# Substitutions in a minibinder against ribosomal protein bL17

The target is large ribosomal subunit protein bL17 from Polynucleobacter asymbioticus.

Target sequence: MRHGNGLRKLNRTSSHRLAMLRNMSNSLLEHEVIKTTLPKAKELRMVVEPLITLGKKDNLANRRLAFNRTRDRDIVTKLFTELGPRYATRPGGYLRILKFGFRHGDNAPMALVELVDRPEVEETAVVAE

Starting binder sequence: PSRRSIFRRIRERFDSREDALVMYRALMKLFGGDLEEIMRMLEGSDTRNEIIEAAIRKIDENQ

Structure prediction before any mutation:
Amino acid sequence: MRHGNGLRKLNRTSSHRLAMLRNMSNSLLEHEVIKTTLPKAKELRMVVEPLITLGKKDNLANRRLAFNRTRDRDIVTKLFTELGPRYATRPGGYLRILKFGFRHGDNAPMALVELVDRPEVEETAVVAE
Amino acid sequence: PSRRSIFRRIRERFDSREDALVMYRALMKLFGGDLEEIMRMLEGSDTRNEIIEAAIRKIDENQ
């Protein structure tokens, strides 16, 4: 009587969605530019930006927390050796989302998601008009 | 080609400076900072959508 189909489907859907978000966050952290739907891009920001902030303080507890969330040792290494130092002086806002068109078939709104590089050095040189 | 000239070409095709900066950074990452390759692609692209499609093709190739 307590084993309704809806509860099982919700648990599978939540686990599947969490795995999709983890895979997508790992892809963004690895490649630093990905494409996805706009709703997923907004969810991805909420997962990835705390991970980058976590990477700013390299200690065993934080590495364990990052591994529990990413389940990927190479991603954890990059978080603490590259991304954390890169964004050390930035208080947040490490992701940018560029909306573009709609996916063929289901008309889903699409977005390009990228990590802001060391933007002050490069952006200052190119945006000066 | 210079970084400024690349950004100017992108900026002319995009609605805002912010969007142009996102595209600029994305292209630099996707093409490994190869300014000549990026400029060749931009010279073959007349619209915002063509630039975005080129970036998407590069994403699909690299990932």
């Amino acid at each position: 009587m307590r084993h309704g189909n809806g509860l099982r489907k919700l648990n599978r859907t939540s686990s599947h969605r969490l795995a999709m978000l983890r895979n997508m966050s790992n892809s963004l952290l690895e490649h630093e530019v990905i494409k996805t739907t706009l709703p997923k891009a907004k969810e991805l920001r909420m997962v990835v930006e705390p991970l980058i902030t976590l990477g700013k303080k390299d200690n065993l507890a934080n590495r364990r927390l990052a591994f529990n969330r990413t389940r990927d040792r190479d991603i954890v290494t990059k978080l603490f050796t590259e991304l954390g130092p890169r964004y050390a002086t930035r208080p947040g806002g490490y992701l940018r989302i560029l909306k573009f068109g709609f996916r063929h078939g289901d008309n889903a709104p699409m977005a390009l998601v990228e990590l802001v590089d060391r933007p002050e050095v490069e952006e200052t040189a190119v945006v000066a008009e | 080609p210079s970084r400024r000239s690349i950004f100017r070409r992108i900026r002319e095709r995009f609605d805002s400076r912010e969007d142009a900066l996102v595209m600029y950074r994305a292209l630099m990452k996707l093409f490994g900072g190869d300014l000549e390759e990026i400029m060749r692609m931009l010279e073959g692209s007349d619209t915002r959508n063509e630039i975005i499609e080129a970036a998407i093709r590069k994403i699909d190739e690299n990932q």

Every structure and outcome here comes from computation, and none has been measured in the lab.

## 1. Val22→Met

Val22→Met is predicted to be neutral. In the binder's second helix, valine rests against the target's Arg96, Leu98 and Glu114. Methionine keeps these neighbours and also reaches target Ile97 and Leu112, but binder Ile56 and Ile59 lose some packing. The gains and losses may cancel, and valine stays.

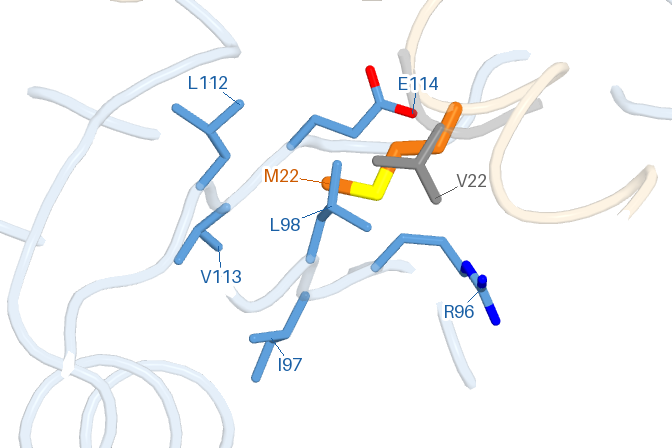
Val22→Met beside target Arg96, Leu98, Leu112 and Glu114, with the old side chain in gray, the new one in orange and target residues in blue. The close-ups each come from a single predicted structure, whose polar contacts are dashed; the discussion ignores those that don't recur across predictions.

## 2. Asp19→Ile

With Asp19→Ile, predicted affinity falls sharply. The aspartate, early in helix 2, lies against target Leu98, so a hydrophobic replacement might seem a natural match. Yet the variant cannot be placed reliably on the target, leaving no new contacts to explain the loss. Aspartate's charge, or its suitability near the start of a helix, may matter. It is retained.

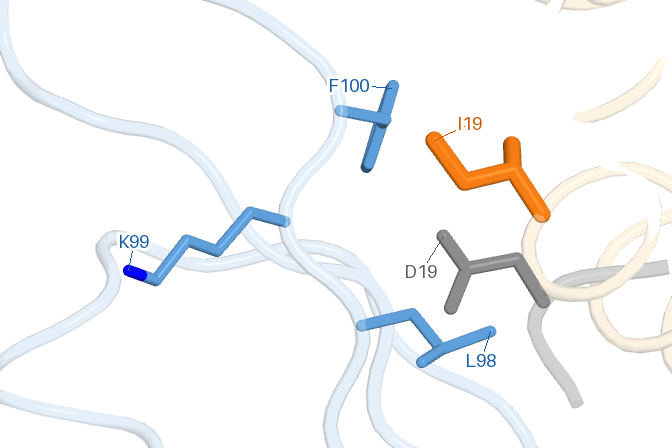
Asp19→Ile with target Leu98, Lys99 and Phe100.

## 3. Ile56→Thr

Ile56→Thr leaves predicted affinity about where it was. From helix 4, isoleucine touches target Lys35 and Phe100, whereas the smaller, more polar threonine reaches only Lys35. Binder Arg3 and Arg17 pick up contacts with the target's C-terminal segment, which perhaps compensates. The starting sequence remains the best design so far.

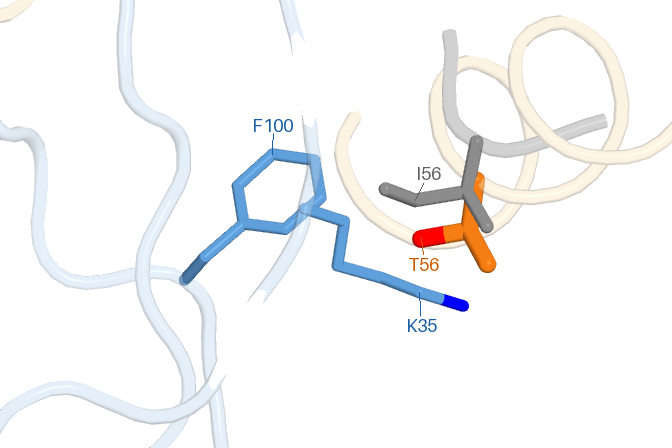
Ile56→Thr next to target Lys35 and Phe100.

## 4. Tyr24→Arg

Tyr24→Arg is expected to hurt. This helix 2 tyrosine leans on target Val126, while arginine instead forms a salt bridge with target Glu120. An ion pair competing with water may be poor payment for a lost hydrophobic contact, even with binder Arg17 making new hydrogen bonds to target Thr124. Tyrosine is kept.

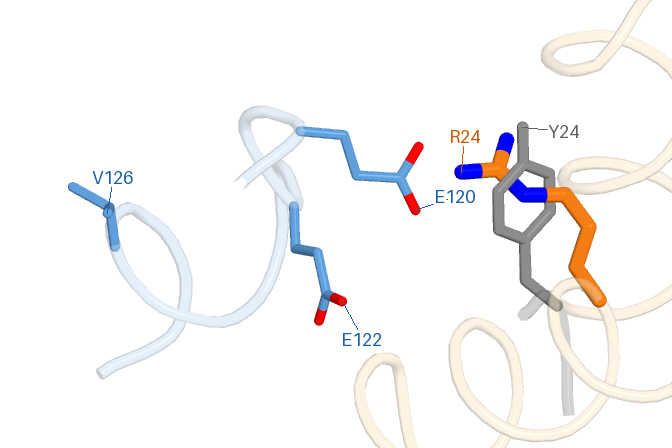
Tyr24→Arg with target Glu120, Glu122 and Val126.

## 5. Val22→Tyr + Arg25→Asn + Arg48→Pro

Val22→Tyr + Arg25→Asn + Arg48→Pro is predicted to be strongly deleterious. Beforehand, binder Val22 sits against the target's strands, Arg25 pairs with target Glu114, and Arg48 hydrogen-bonds to the backbone of target Lys99. Afterwards, no trustworthy complex emerges. Tyrosine could be too bulky, asparagine lacks the charge for the salt bridge, and proline cannot donate that hydrogen bond and may disturb helix 4. The blame cannot be divided, and all three are dropped.

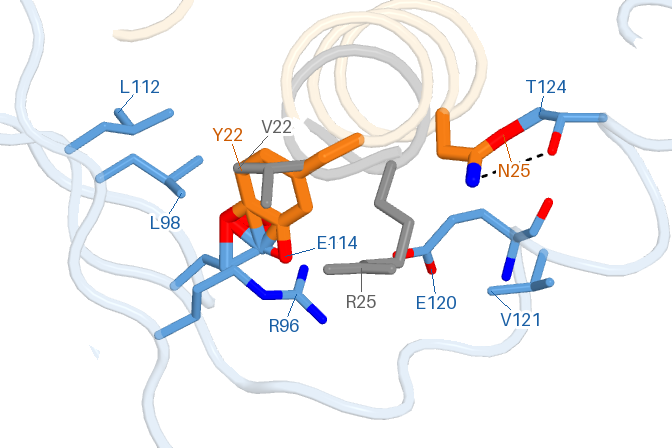
Arg25→Asn and Val22→Tyr near target Arg96, Leu98, Leu112 and Glu114.

## 6. Ala26→Ile

Predicted affinity rises with Ala26→Ile. Alanine's methyl group, on helix 2, reaches only target Val33. Isoleucine holds that contact and extends to target Leu112 and Glu114, probably filling space over the strands and burying more nonpolar surface. Although binder Ile59 loses touch with target Ile34, this becomes the best design so far.

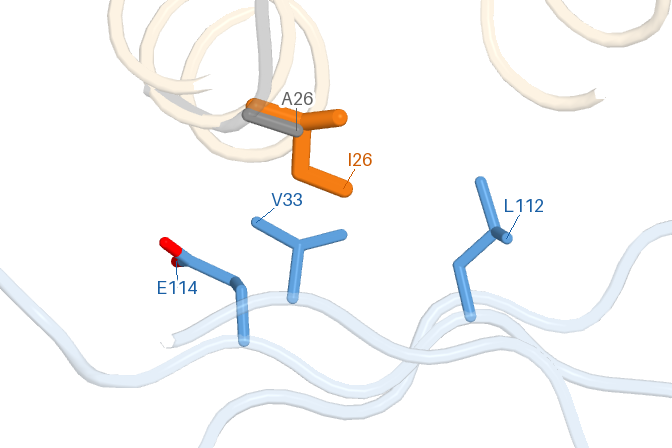
Ala26→Ile against target Val33, Leu112 and Glu114.

## 7. Asp60→Gln

Asp60→Gln is expected to make little difference. The aspartate near the end of helix 4 forms a salt bridge with target Lys35, which the uncharged glutamine merely grazes. Either that bridge is worth little, or new hydrogen bonds from binder Arg4 and Tyr24 make up for it. The substitution is not carried forward.

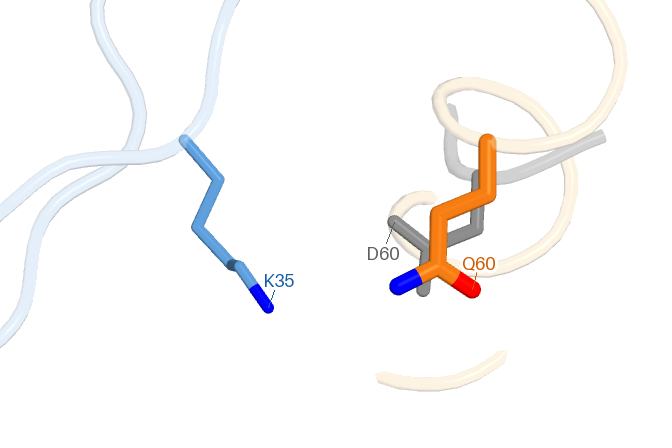
Asp60→Gln beside target Lys35.

## 8. Met28→Arg

Met28→Arg is predicted to be beneficial. Methionine at this helix 2 position has no consistent partner on the target. Arginine forms a salt bridge with target Glu122 and lies alongside target Arg118, while binder Lys29 gains contact with target Asp117. The acidic surroundings plausibly offset the repulsion between the arginines, and unlike in step 4, no existing packing is given up. Arg28 joins Ile26 in the best design so far.

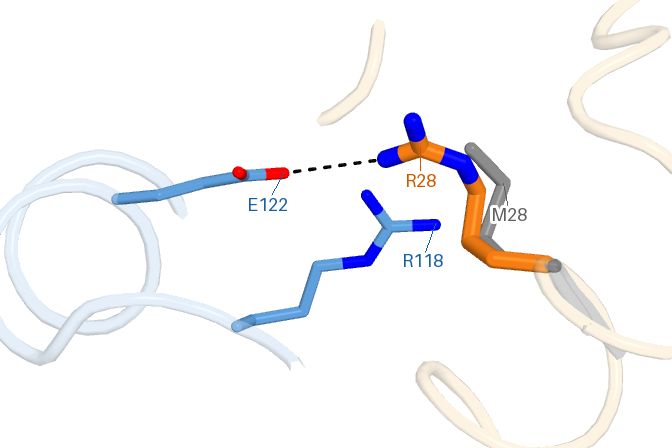
Met28→Arg with target Arg118 and Glu122.

## 9. Gln63→Leu

The prediction for Gln63→Leu is neutral. As the binder's last residue, glutamine touches target His31 and hydrogen-bonds to the backbone of target Val33. Leucine cannot make that bond and only brushes the histidine. Chain ends are often mobile, which may be why these contacts seem to count for little. Glutamine stays.

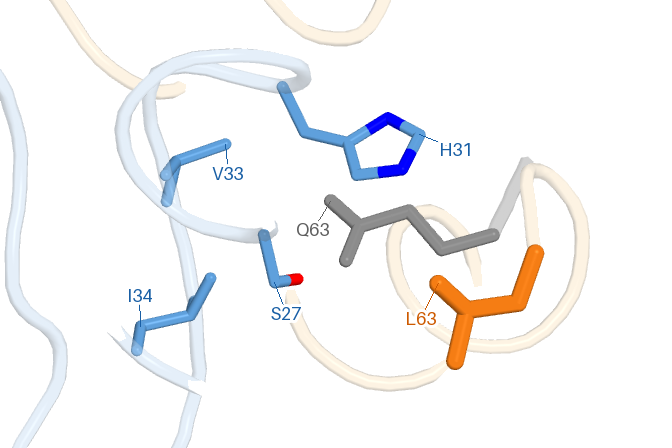
Gln63→Leu near target Ser27, His31, Val33 and Ile34.

## 10. Ala55→Val

Predicted affinity falls with Ala55→Val. Alanine, in helix 4, makes no lasting contact with the target, whereas valine reaches target Leu112. Meanwhile, binder Tyr24 parts from target Val126, and binder Lys29 from target Val33. The added bulk may shift how this particular design sits, though the contacts do not settle the cause. The variant is set aside.

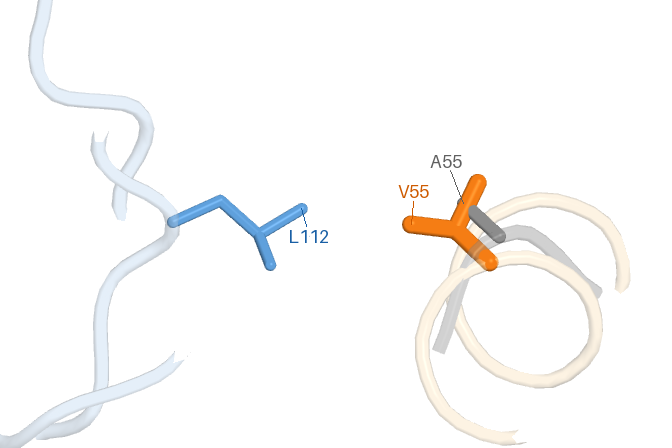
Ala55→Val next to target Leu112.

## 11. Tyr24→Phe + Ile52→Phe + Asp60→Phe

Tyr24→Phe + Ile52→Phe + Asp60→Phe is expected to hurt badly. The original residues meet target Val126, Phe100 and Lys35, respectively, and the variant's binding arrangement is too uncertain to interpret. Step 7 suggests that losing Asp60's salt bridge is tolerable by itself. Crowding by the new rings on helix 4 is a possible cause, but no substitution is isolated and none is kept.

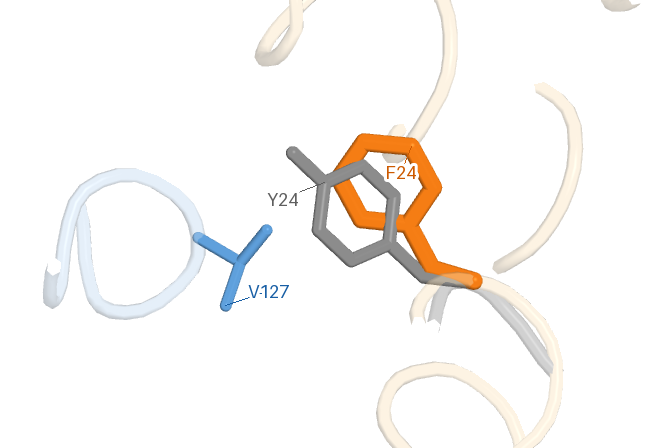
Tyr24→Phe near target Val127, with the old binder laid onto the new pose.

## 12. Phe14→Ile

Phe14→Ile is predicted to be deleterious. In the best design so far, this phenylalanine reaches from the loop before helix 2 to target Leu98. The shorter isoleucine finds no stable contact, and binder Val22 loses its hold on the same leucine. The ring may therefore help seat its neighbours as well as cover hydrophobic surface itself. Phe14 remains.

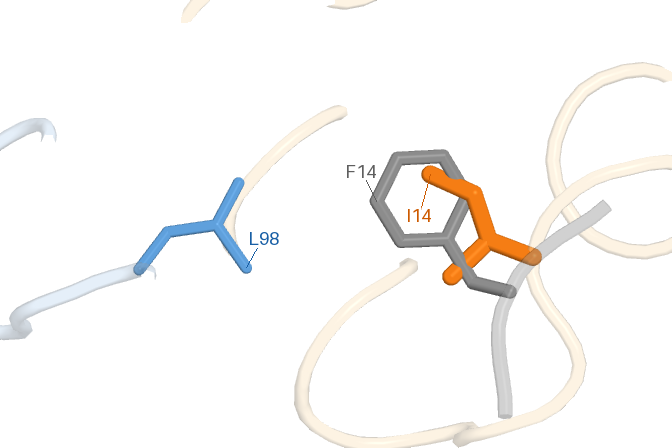
Phe14→Ile beside target Leu98.

## 13. Arg3→Glu + Phe7→Tyr + Ala55→Val

With Arg3→Glu + Phe7→Tyr + Ala55→Val, predicted affinity rises. In helix 1, reversing the charge at position 3 trades a salt bridge with target Glu122 for one with target Arg118 and adds packing against target Val126. Tyr7 covers target Val126 and Val127 just as phenylalanine did, and Val55 again meets target Leu112.

Since Ala55→Val alone is unfavorable in step 10, the gain presumably comes from the helix 1 substitutions or from the combination. Glu3 might, for instance, ease the repulsion between binder Arg28 and target Arg118, but it is never tried alone. All three are carried forward.

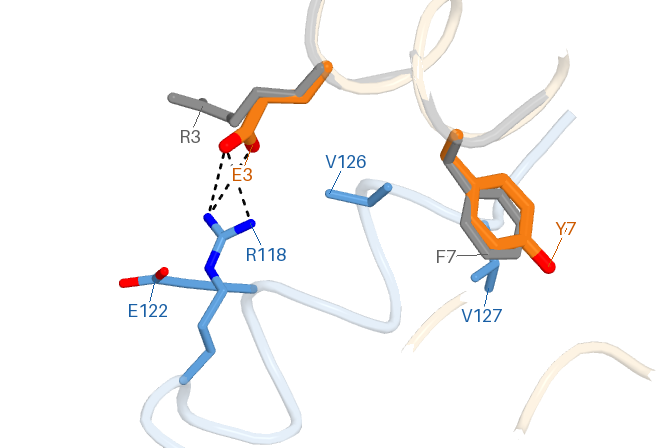
Phe7→Tyr and Arg3→Glu with target Arg118, Glu122, Val126 and Val127.

## 14. Tyr7→Phe + Arg28→Met + Ile56→Val

Tyr7→Phe + Arg28→Met + Ile56→Val is expected to hurt. The ring at position 7 moves from target Val126 and Val127 to Ala125, and methionine hardly reaches target Arg118, against which arginine had rested. Val56 preserves the contacts with target Lys35 and Phe100. Step 8 makes the loss of Arg28 a reasonable suspect, although the others could contribute. The best design so far is unchanged.

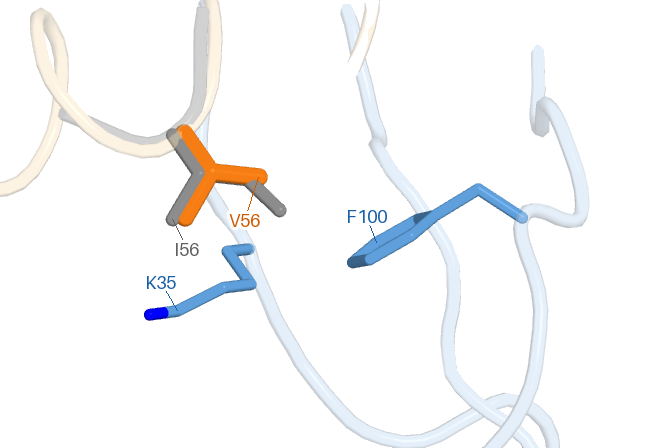
Ile56→Val against target Lys35 and Phe100.

## 15. Glu18→Asp + Tyr24→Gln + Lys29→Tyr

Predicted affinity falls steeply with Glu18→Asp + Tyr24→Gln + Lys29→Tyr. All three lie in helix 2, where Glu18 pairs with target Arg96 and Tyr24 by now only skims the target. Lys29 forms salt bridges with target Glu114 and Asp117 and a hydrogen bond to the backbone of target Leu115. Tyrosine is unlikely to reproduce that network, but with no dependable model of the complex, this explanation remains an inference. The set is discarded.

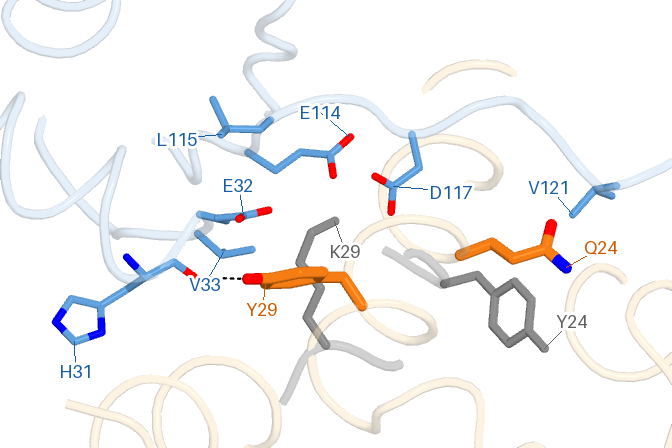
Lys29→Tyr and Tyr24→Gln near target Glu32, Val33, Glu114, Leu115 and Asp117.

## The best design and what the target wants

The best design overall comes from step 13. It carries Arg3→Glu + Phe7→Tyr + Ala26→Ile + Met28→Arg + Ala55→Val, its interface is modelled with confidence, and it is predicted to bind far better than the start.

Final binder sequence: PSERSIYRRIRERFDSREDALVMYRILRKLFGGDLEEIMRMLEGSDTRNEIIEAVIRKIDENQ

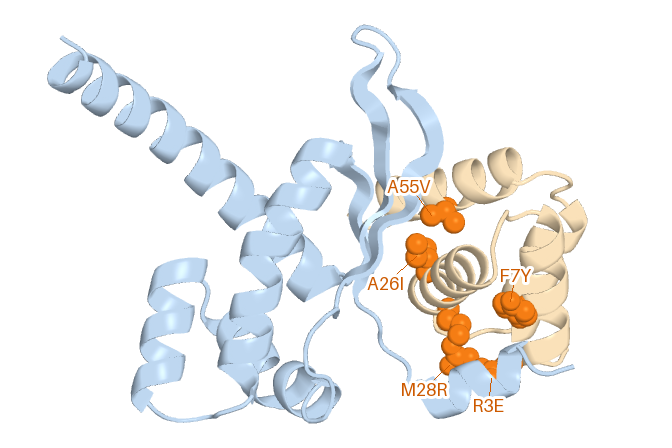
The whole final complex, with the target in pale blue, the binder in pale orange and side chains that differ from the start as orange spheres.

The predictions favor a binder that covers the target's strands, around Val33, Leu98, Phe100 and Leu112, with nonpolar side chains from helices 2 and 4. Isoleucine is preferred over alanine at binder position 26, valine or methionine serves at 22, and phenylalanine does better than isoleucine at loop position 14. Valine at 55 is favored only in company with Glu3 and Tyr7.

Around that patch, they favor complementary charges: binder Arg25 and Lys29 toward target Glu114, Glu18 toward target Arg96, Glu3 toward target Arg118, and Arg28 beside the target's acidic C-terminal segment. That segment also offers Val126 and Val127 to an aromatic ring at binder position 7. Of these residues, only Arg28 is supported by a single substitution.

Binder positions 56, 60 and 63 tolerate the single replacements tried. The predictions argue against isoleucine in place of Asp19, arginine in place of Tyr24, and combinations that bring bulky rings into the interface while removing its salt bridges.